A glutamine at the end of a strand, just ahead of three consecutive glycines, is the landmark of this site on a peptidase S12 Pab87-related C-terminal domain-containing protein from Bacteroidota. Beside it lies a hydrophobic patch. The structures here were computed, and each outcome reflects how a prediction model rated the interface, with nothing measured.

Target: MLDQYIGVYSSNQVPIKLTITKSGHTLIVQATGQAANQLEPSEKDTFKLEKAGIVLSFDPQEKTMVLKQGGGEFTFTKE

Starting antibody Fv: VH: EVQLQESGPSLVKPSQTLSLTCSVTGDSVTSDSWSWIRKFPGNKLEYMGYIDDDGDTYYHPSLKSRISITRDTSKNQYYLQLNSVTTEDTATYYCASDDSFVWGAGTTVTVSS VL: DIVLTQSPATLSVTPGDSVSLSCRASQSIIVALHWYQQKSHESPRLLIKYLARRESGIPSRFSGSGSGTDFTLSINSVETEDFGMYFCQQNQDDLWTFGGGTKLEIK

Co-folded model of the target and the binder:
Amino acid sequence: MLDQYIGVYSSNQVPIKLTITKSGHTLIVQATGQAANQLEPSEKDTFKLEKAGIVLSFDPQEKTMVLKQGGGEFTFTKE
Amino acid sequence: EVQLQESGPSLVKPSQTLSLTCSVTGDSVTSDSWSWIRKFPGNKLEYMGYIDDDGDTYYHPSLKSRISITRDTSKNQYYLQLNSVTTEDTATYYCASDDSFVWGAGTTVTVSS
Amino acid sequence: DIVLTQSPATLSVTPGDSVSLSCRASQSIIVALHWYQQKSHESPRLLIKYLARRESGIPSRFSGSGSGTDFTLSINSVETEDFGMYFCQQNQDDLWTFGGGTKLEIK
């Protein structure tokens, strides 16, 4: 269920927040102050946004998410 | 600590092939993505392309017809070949580690008759 | 391609001044925006990676800030060793791009 991913995620490693919402059967990601974008499912708990070069990997039980971009890997925690 | 060192000719004639070597120490050439970057007169930087840990390459679209990046894992080196050079290819050429953001010292190549 | 535009092109200051260098991106950048210093006859040196993460060995007077399309490198109390060129760079996708640079020079 997509509802398990919904929330506002923040990180100690980078000074941004990512807001995850749902539109129909699609997850939507929005960084603070930026445009919202649709995520594409990839693998279990993993979603991509190709035009921004990101991969989001969720752990719903731990309420965490890992952002990968530009060779970097950053852990976010659901607020 | 990873270190990179460029080597090759400082002068190449127009229409020839520019060939440069990057020697890598402190890391394996198979454990990172390794790039070539050049700095033109006037301080403009251009990312030319990379070779990844699997040996797959990606090239800047403007160079794709002329560029080749290869490696030799036994020598822990990777290479730039740029075909059919013109005076517009005159630049300082750097090799770099994409994962650690470490650059070599750079080598200046002049393309002139 | 993501175009990075740096301003000002030249910044003349006295040691002890605090300065801000601007980098504006043509598209939003989520985290993959980095800052380098390059002195004459040297290779670029990484200062700040991923918006605000200072590289090991870089003095605390250097800091990065900003998000989206507007990014800033701040130098608090410039020292004589800080004069040189400063570049922003992005690697959000496979293709790195660089700003045109800001020259920090002594007034």

Binder residues carry HC (heavy chain) or LC (light chain), and residues without a prefix are the target's. Numbering is sequential along each chain. The template is the best design so far.

At the start, the light chain made all the steady contacts. In CDR-L1, LC Ile30 touched Ile54, LC Val31 nestled among Val14, Ile16, Leu67, Gln69 and Phe74, and LC Val31 and LC Ala32 formed backbone hydrogen bonds with Gln69. In CDR-L3, LC Gln92 hydrogen-bonded to Gln69 and LC Asn91 to the Gly70 backbone.

## Round 1

LC S28P/Y50R/A52G made predicted affinity much lower, and no reliable pose emerged. LC Tyr50, in CDR-L2, had rested on Gly72 and Phe74 while hydrogen-bonding to the backbone of Gly70 and Gly72. Flexible arginine may replace that ring poorly, though the changes also disturbed residues facing Gln34 and Pro15.

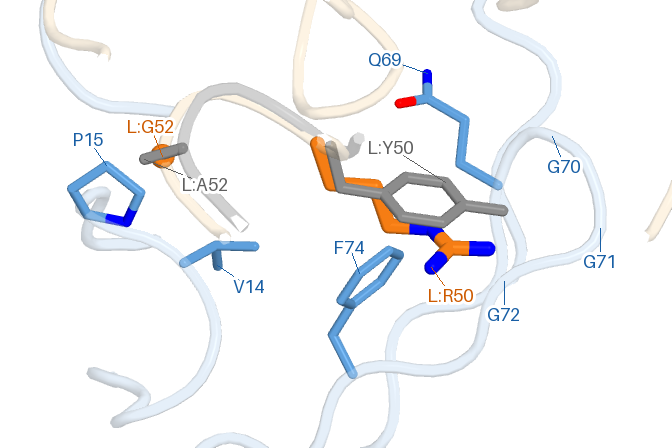
LC Y50R/A52G near Pro15, Gly72 and Phe74, with old side chains gray, new ones orange and target residues blue. The close-ups each come from a single predicted structure, whose polar contacts are dashed; some don't hold up in repeat predictions, and the text doesn't count them.

## Round 2

LC S28Q/Y50S/L51I was predicted to impair binding severely, leaving the placement uncertain. Serine keeps a hydroxyl but lacks tyrosine's reach and flat surface. Altering LC Ser28 beside Gln34, or LC Leu51 on Pro15, could also have contributed.

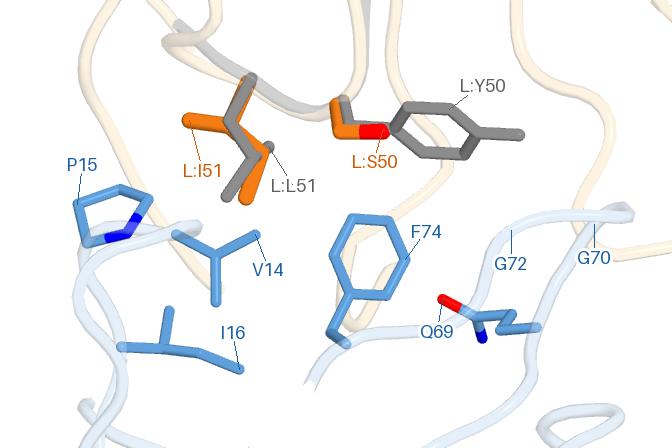
LC Y50S/L51I beside Pro15, Gly70 and Phe74.

## Round 3

With LC A32M alone, predicted affinity was far lower and the model could not settle on a pose. LC Ala32 had sat directly against Gln69, so methionine probably needed more room than that close approach allowed.

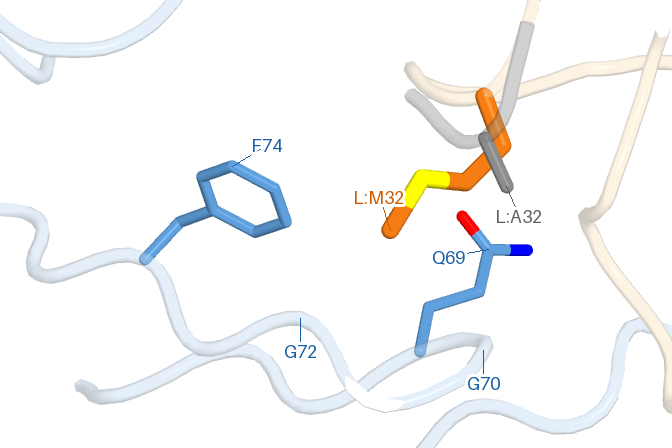
LC A32M next to Gln69 and Gly70.

## Round 4

LC S28K was predicted to impair binding. Lysine touched Gln34 just as serine had, so the contacts offer no explanation. It added length and charge without finding another partner.

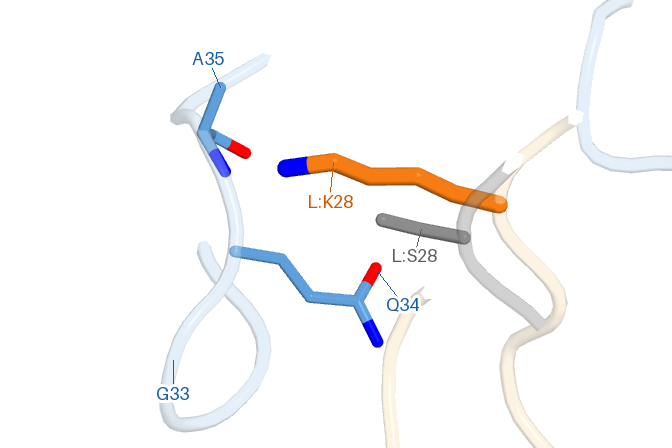
LC S28K alongside Gln34.

## Round 5

Predicted affinity was higher with LC I30L, which became the template. Isoleucine had packed only against Ile54, whereas leucine also reached Ile16 and Leu67. Branching one carbon farther from the backbone may have let it fit the hydrophobic patch more fully.

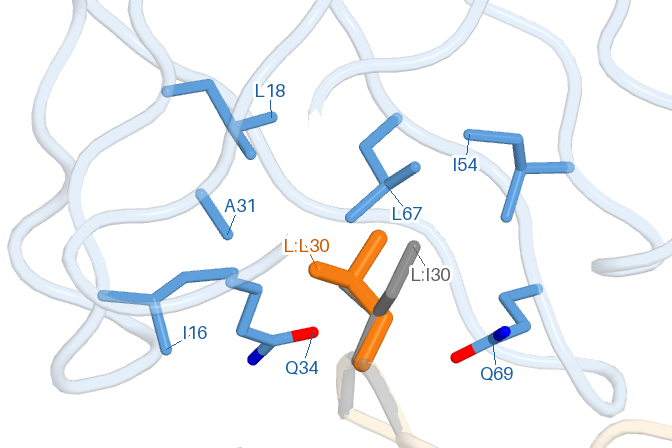
LC I30L among Ile16, Ile54 and Leu67.

## Round 6

LC L30V/Y50H/A52N was predicted to impair binding greatly. LC Val30 only grazed the patch, although LC Ser28 and LC Ile29 gained contacts with Gln34. LC His50 kept tyrosine's hydrogen bonds and packing, and LC Asn52 still met Pro15. The thinner packing at position 30 was the visible loss, but it need not have been the cause.

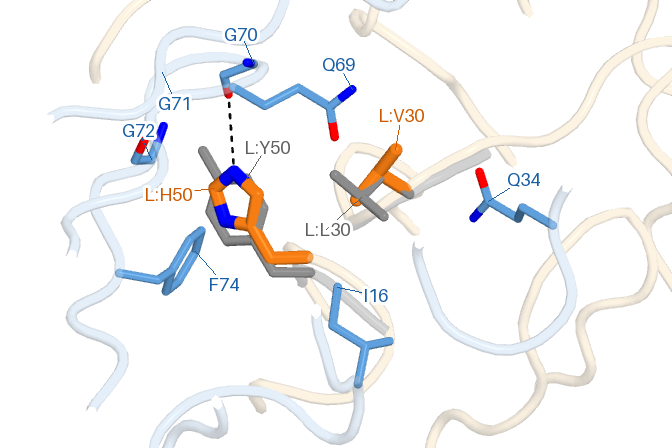
LC L30V/Y50H near Ile16, Gln69 and Phe74.

## Round 7

For LC I29P/Y50K/N91H, predicted affinity was much lower, with no dependable pose. LC Tyr50 and LC Asn91 had both hydrogen-bonded to the Gly70 backbone, so replacing them together may have released the glycine loop. Proline could also have distorted CDR-L1.

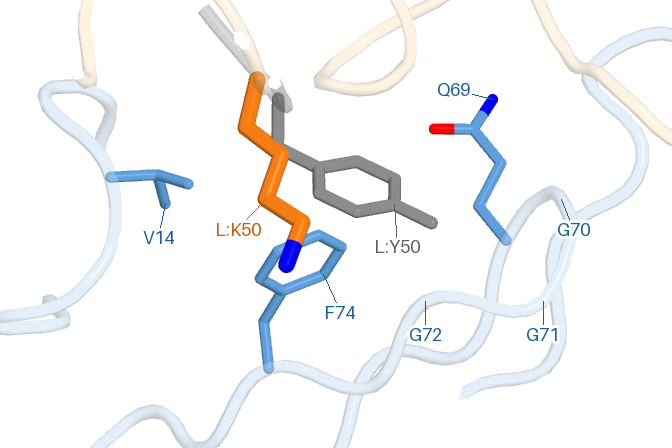
LC Y50K facing Gly70, Gly72 and Phe74.

## Round 8

LC I29E/Y50Q/R53L was predicted to impair binding sharply, and its placement was unreliable. LC Ile29 had only brushed Gln34, but LC Tyr50 and LC Arg53 had both leaned on Phe74. Losing the ring was again a plausible, unproven cause.

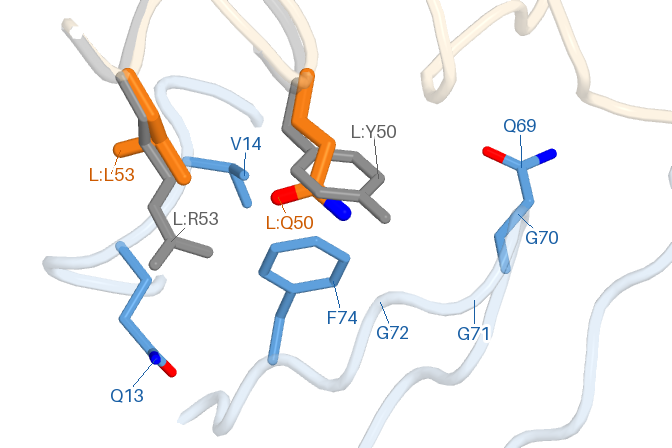
LC Y50Q/R53L near Gln13 and Phe74, with the variant laid onto the earlier design's pose.

## Round 9

LC L30W/V31L/R53L left predicted affinity about the same, and the template stayed. LC Trp30 kept Ile54 and Leu67 and traded Ile16 for Val29, Ala31 and Leu49. LC Leu31 kept its hydrophobic partners, while LC Leu53 added Gln13 to Phe74.

New hydrogen bonds linked LC Ser28 to Gln34 and the LC Ile29 backbone to Gln69. However, LC Leu31 and LC Ala32 did not pack against Gln69, and LC Asn91 let go of Gly70. The patch seemed to accept extra bulk, with gains and losses perhaps cancelling.

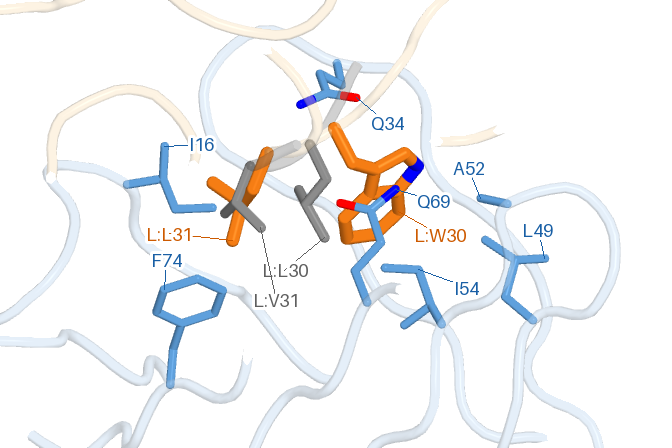
LC L30W/V31L among Ile16, Leu49, Ile54 and Phe74.

## Round 10

Predicted affinity was lower with LC S28R. Arginine packed against Gln34, which serine barely reached in this template, but LC Arg53 lost Phe74. Together with the lysine result, this suggested that a long, positive side chain suits this edge poorly.

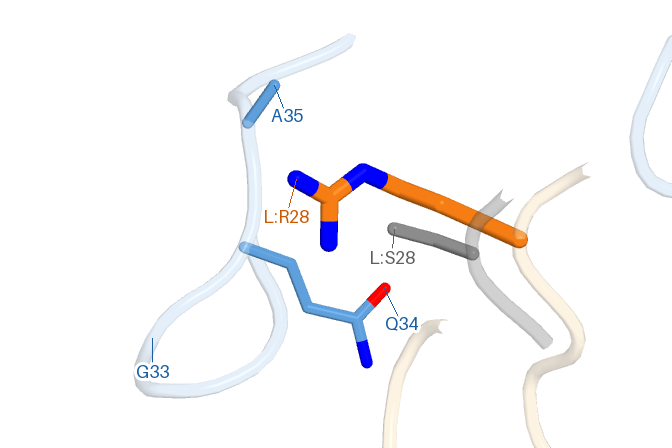
LC S28R beside Gln34.

## Round 11

HC S31N/Y58N with LC R53N was predicted to improve binding, and all three changes were carried forward. LC Asn53 gave up arginine's packing on Phe74 and hydrogen-bonded to the Gln13 backbone, a good match for a short amide. Neither HC position contacted the target steadily before or after. The new bond was therefore the most direct explanation, although it was never tested separately.

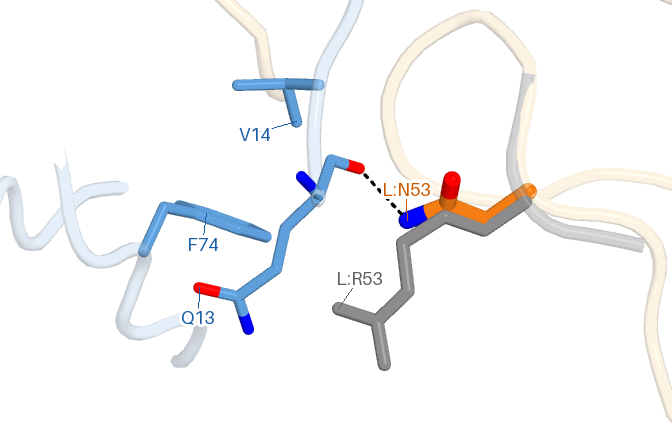
LC R53N near Gln13 and Phe74.

## Round 12

LC L30M was predicted to impair binding heavily. Methionine kept Ile54 but touched Gln69 in place of Ile16 and Leu67. The LC Ile29 backbone gained a hydrogen bond to Gln69, while LC Gln92 stopped packing against it. The unbranched side chain may have disturbed the arrangement around that glutamine.

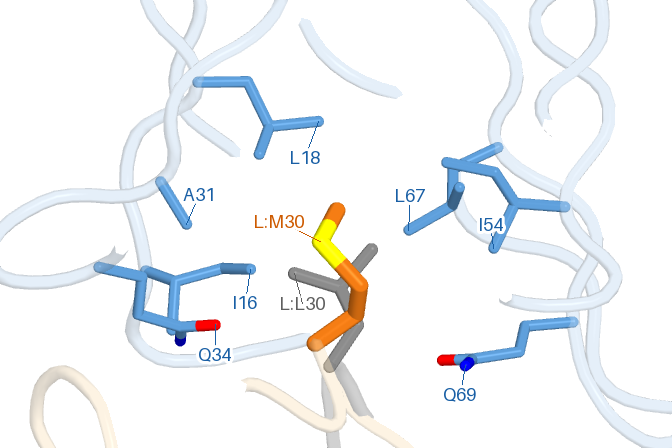
LC L30M among Ile16, Ile54, Leu67 and Gln69.

## Round 13

LC S28Q/L30V/A32F gave much lower predicted affinity and no trustworthy pose. Since methionine at LC position 32 had done likewise by itself, phenylalanine crowding Gln69 was the leading suspect.

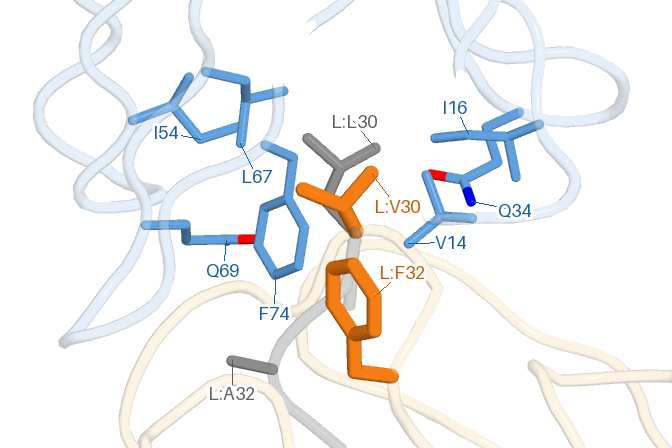
LC L30V/A32F near Ile54, Gln69 and Phe74.

## Round 14

On its own, LC L30V left predicted affinity essentially unchanged and was not kept. Valine retained only Ile54, while LC Ser28 packing and an LC Ile29 backbone hydrogen bond to Gln34 may have compensated. Leucine's extra contacts were thus dispensable here, which pointed toward the accompanying changes in rounds 6 and 13, though round 6 used an earlier template.

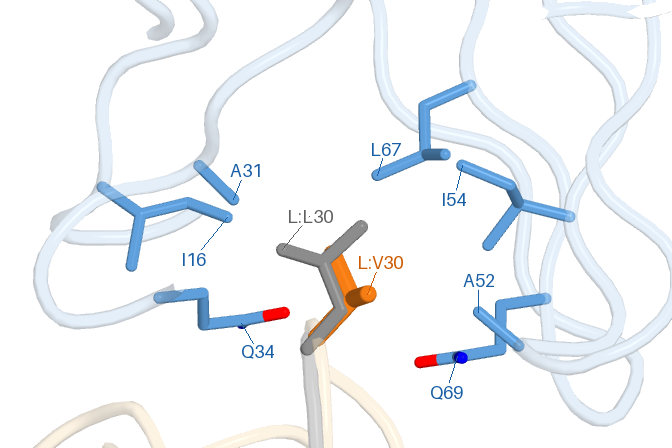
LC L30V near Gln34 and Ile54.

## Round 15

LC A52S/E55D/D93S was predicted to improve binding and became the template. LC Ser52 only skimmed Pro15, where alanine had packed, and the other two positions had no steady contact in either form. The contacts do not explain the gain. Loop shape or the removal of a negative charge might have mattered.

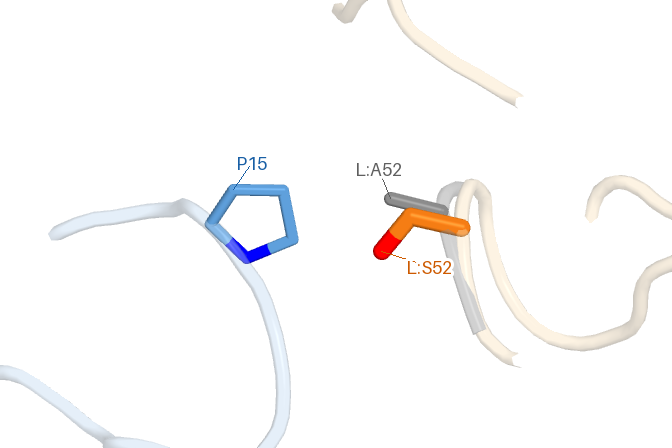
LC A52S beside Pro15.

## Round 16

Predicted affinity held roughly level with HC N31S/D32G and LC L30I, so the template stood. Isoleucine again touched only Ile54, LC Ser28 regained Gln34, and the HC positions still made no steady contact. Leucine's earlier edge over isoleucine may have depended on context, or been masked by the HC changes.

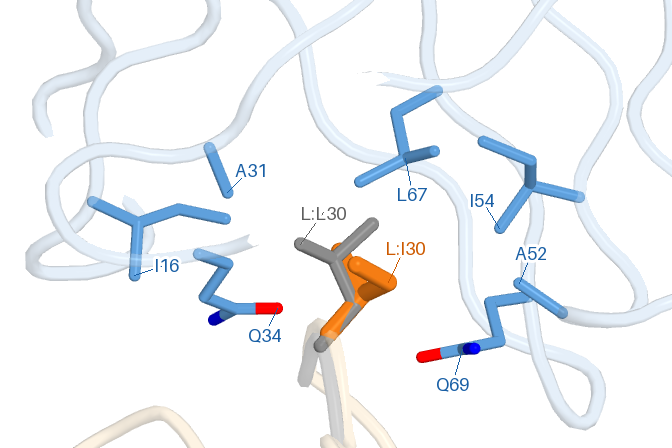
LC L30I near Ile16, Ile54 and Leu67.

## Round 17

With LC L30Q/V31H/Y50E, predicted affinity was far lower and no convincing pose remained. Polar side chains replaced both residues on the hydrophobic patch, and a carboxylate replaced the ring beside the glycine loop. Any of these could have been enough.

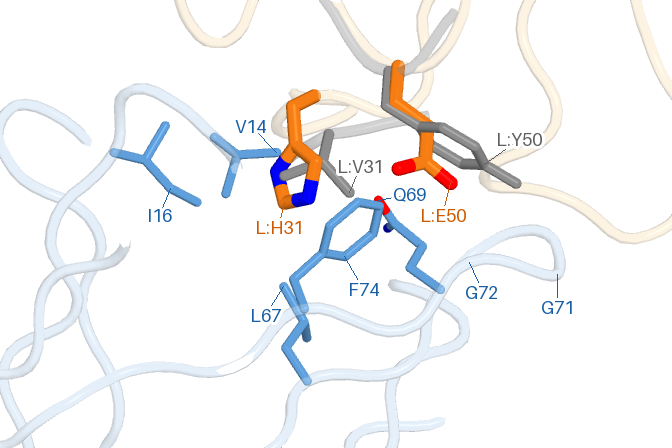
LC V31H/Y50E near Leu67, Gln69 and Phe74, with the variant laid onto the earlier design's pose.

## The final design

The best design came from round 15: VH: EVQLQESGPSLVKPSQTLSLTCSVTGDSVTNDSWSWIRKFPGNKLEYMGYIDDDGDTNYHPSLKSRISITRDTSKNQYYLQLNSVTTEDTATYYCASDDSFVWGAGTTVTVSS VL: DIVLTQSPATLSVTPGDSVSLSCRASQSILVALHWYQQKSHESPRLLIKYLSNRDSGIPSRFSGSGSGTDFTLSINSVETEDFGMYFCQQNQSDLWTFGGGTKLEIK

It carried HC S31N/Y58N and LC I30L/A52S/R53N/E55D/D93S. Its predicted affinity was much higher than at the start, and its interface was modelled with confidence.

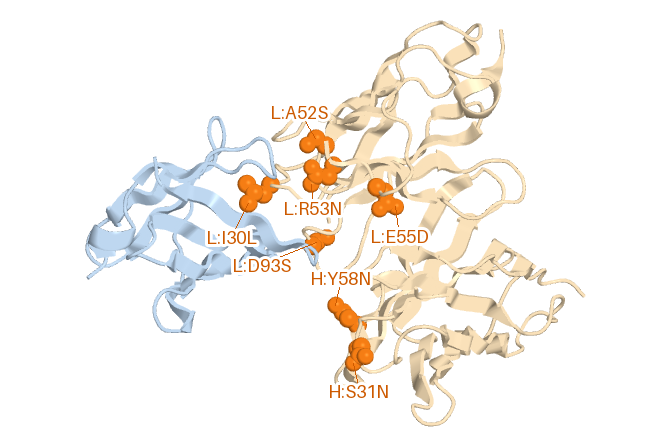
The whole final complex, with the target pale blue, the binder pale orange and side chains that differ from the start as orange spheres.

## What the target wants

The predictions favored a light chain that covers the hydrophobic patch while hydrogen-bonding to Gln69 and the glycine loop. LC Val31 and LC Leu30 supplied the hydrophobic side chains. Position 30 tolerated valine, and isoleucine or tryptophan alongside other changes, but leucine was the one retained.

Around Gln69, the predictions favored small LC Ala32, with the amides of LC Gln92 and LC Asn91 holding Gln69 and Gly70. LC Tyr50 is worth keeping against the glycines and Phe74, since every design replacing it fared far worse, though always with other changes present. At the rim, the best design had LC Leu51 on Pro15 and LC Asn53 bonded to the Gln13 backbone.

The clearest things to avoid, by these predictions, were bulk at LC position 32, methionine at LC position 30, and lysine or arginine at LC position 28.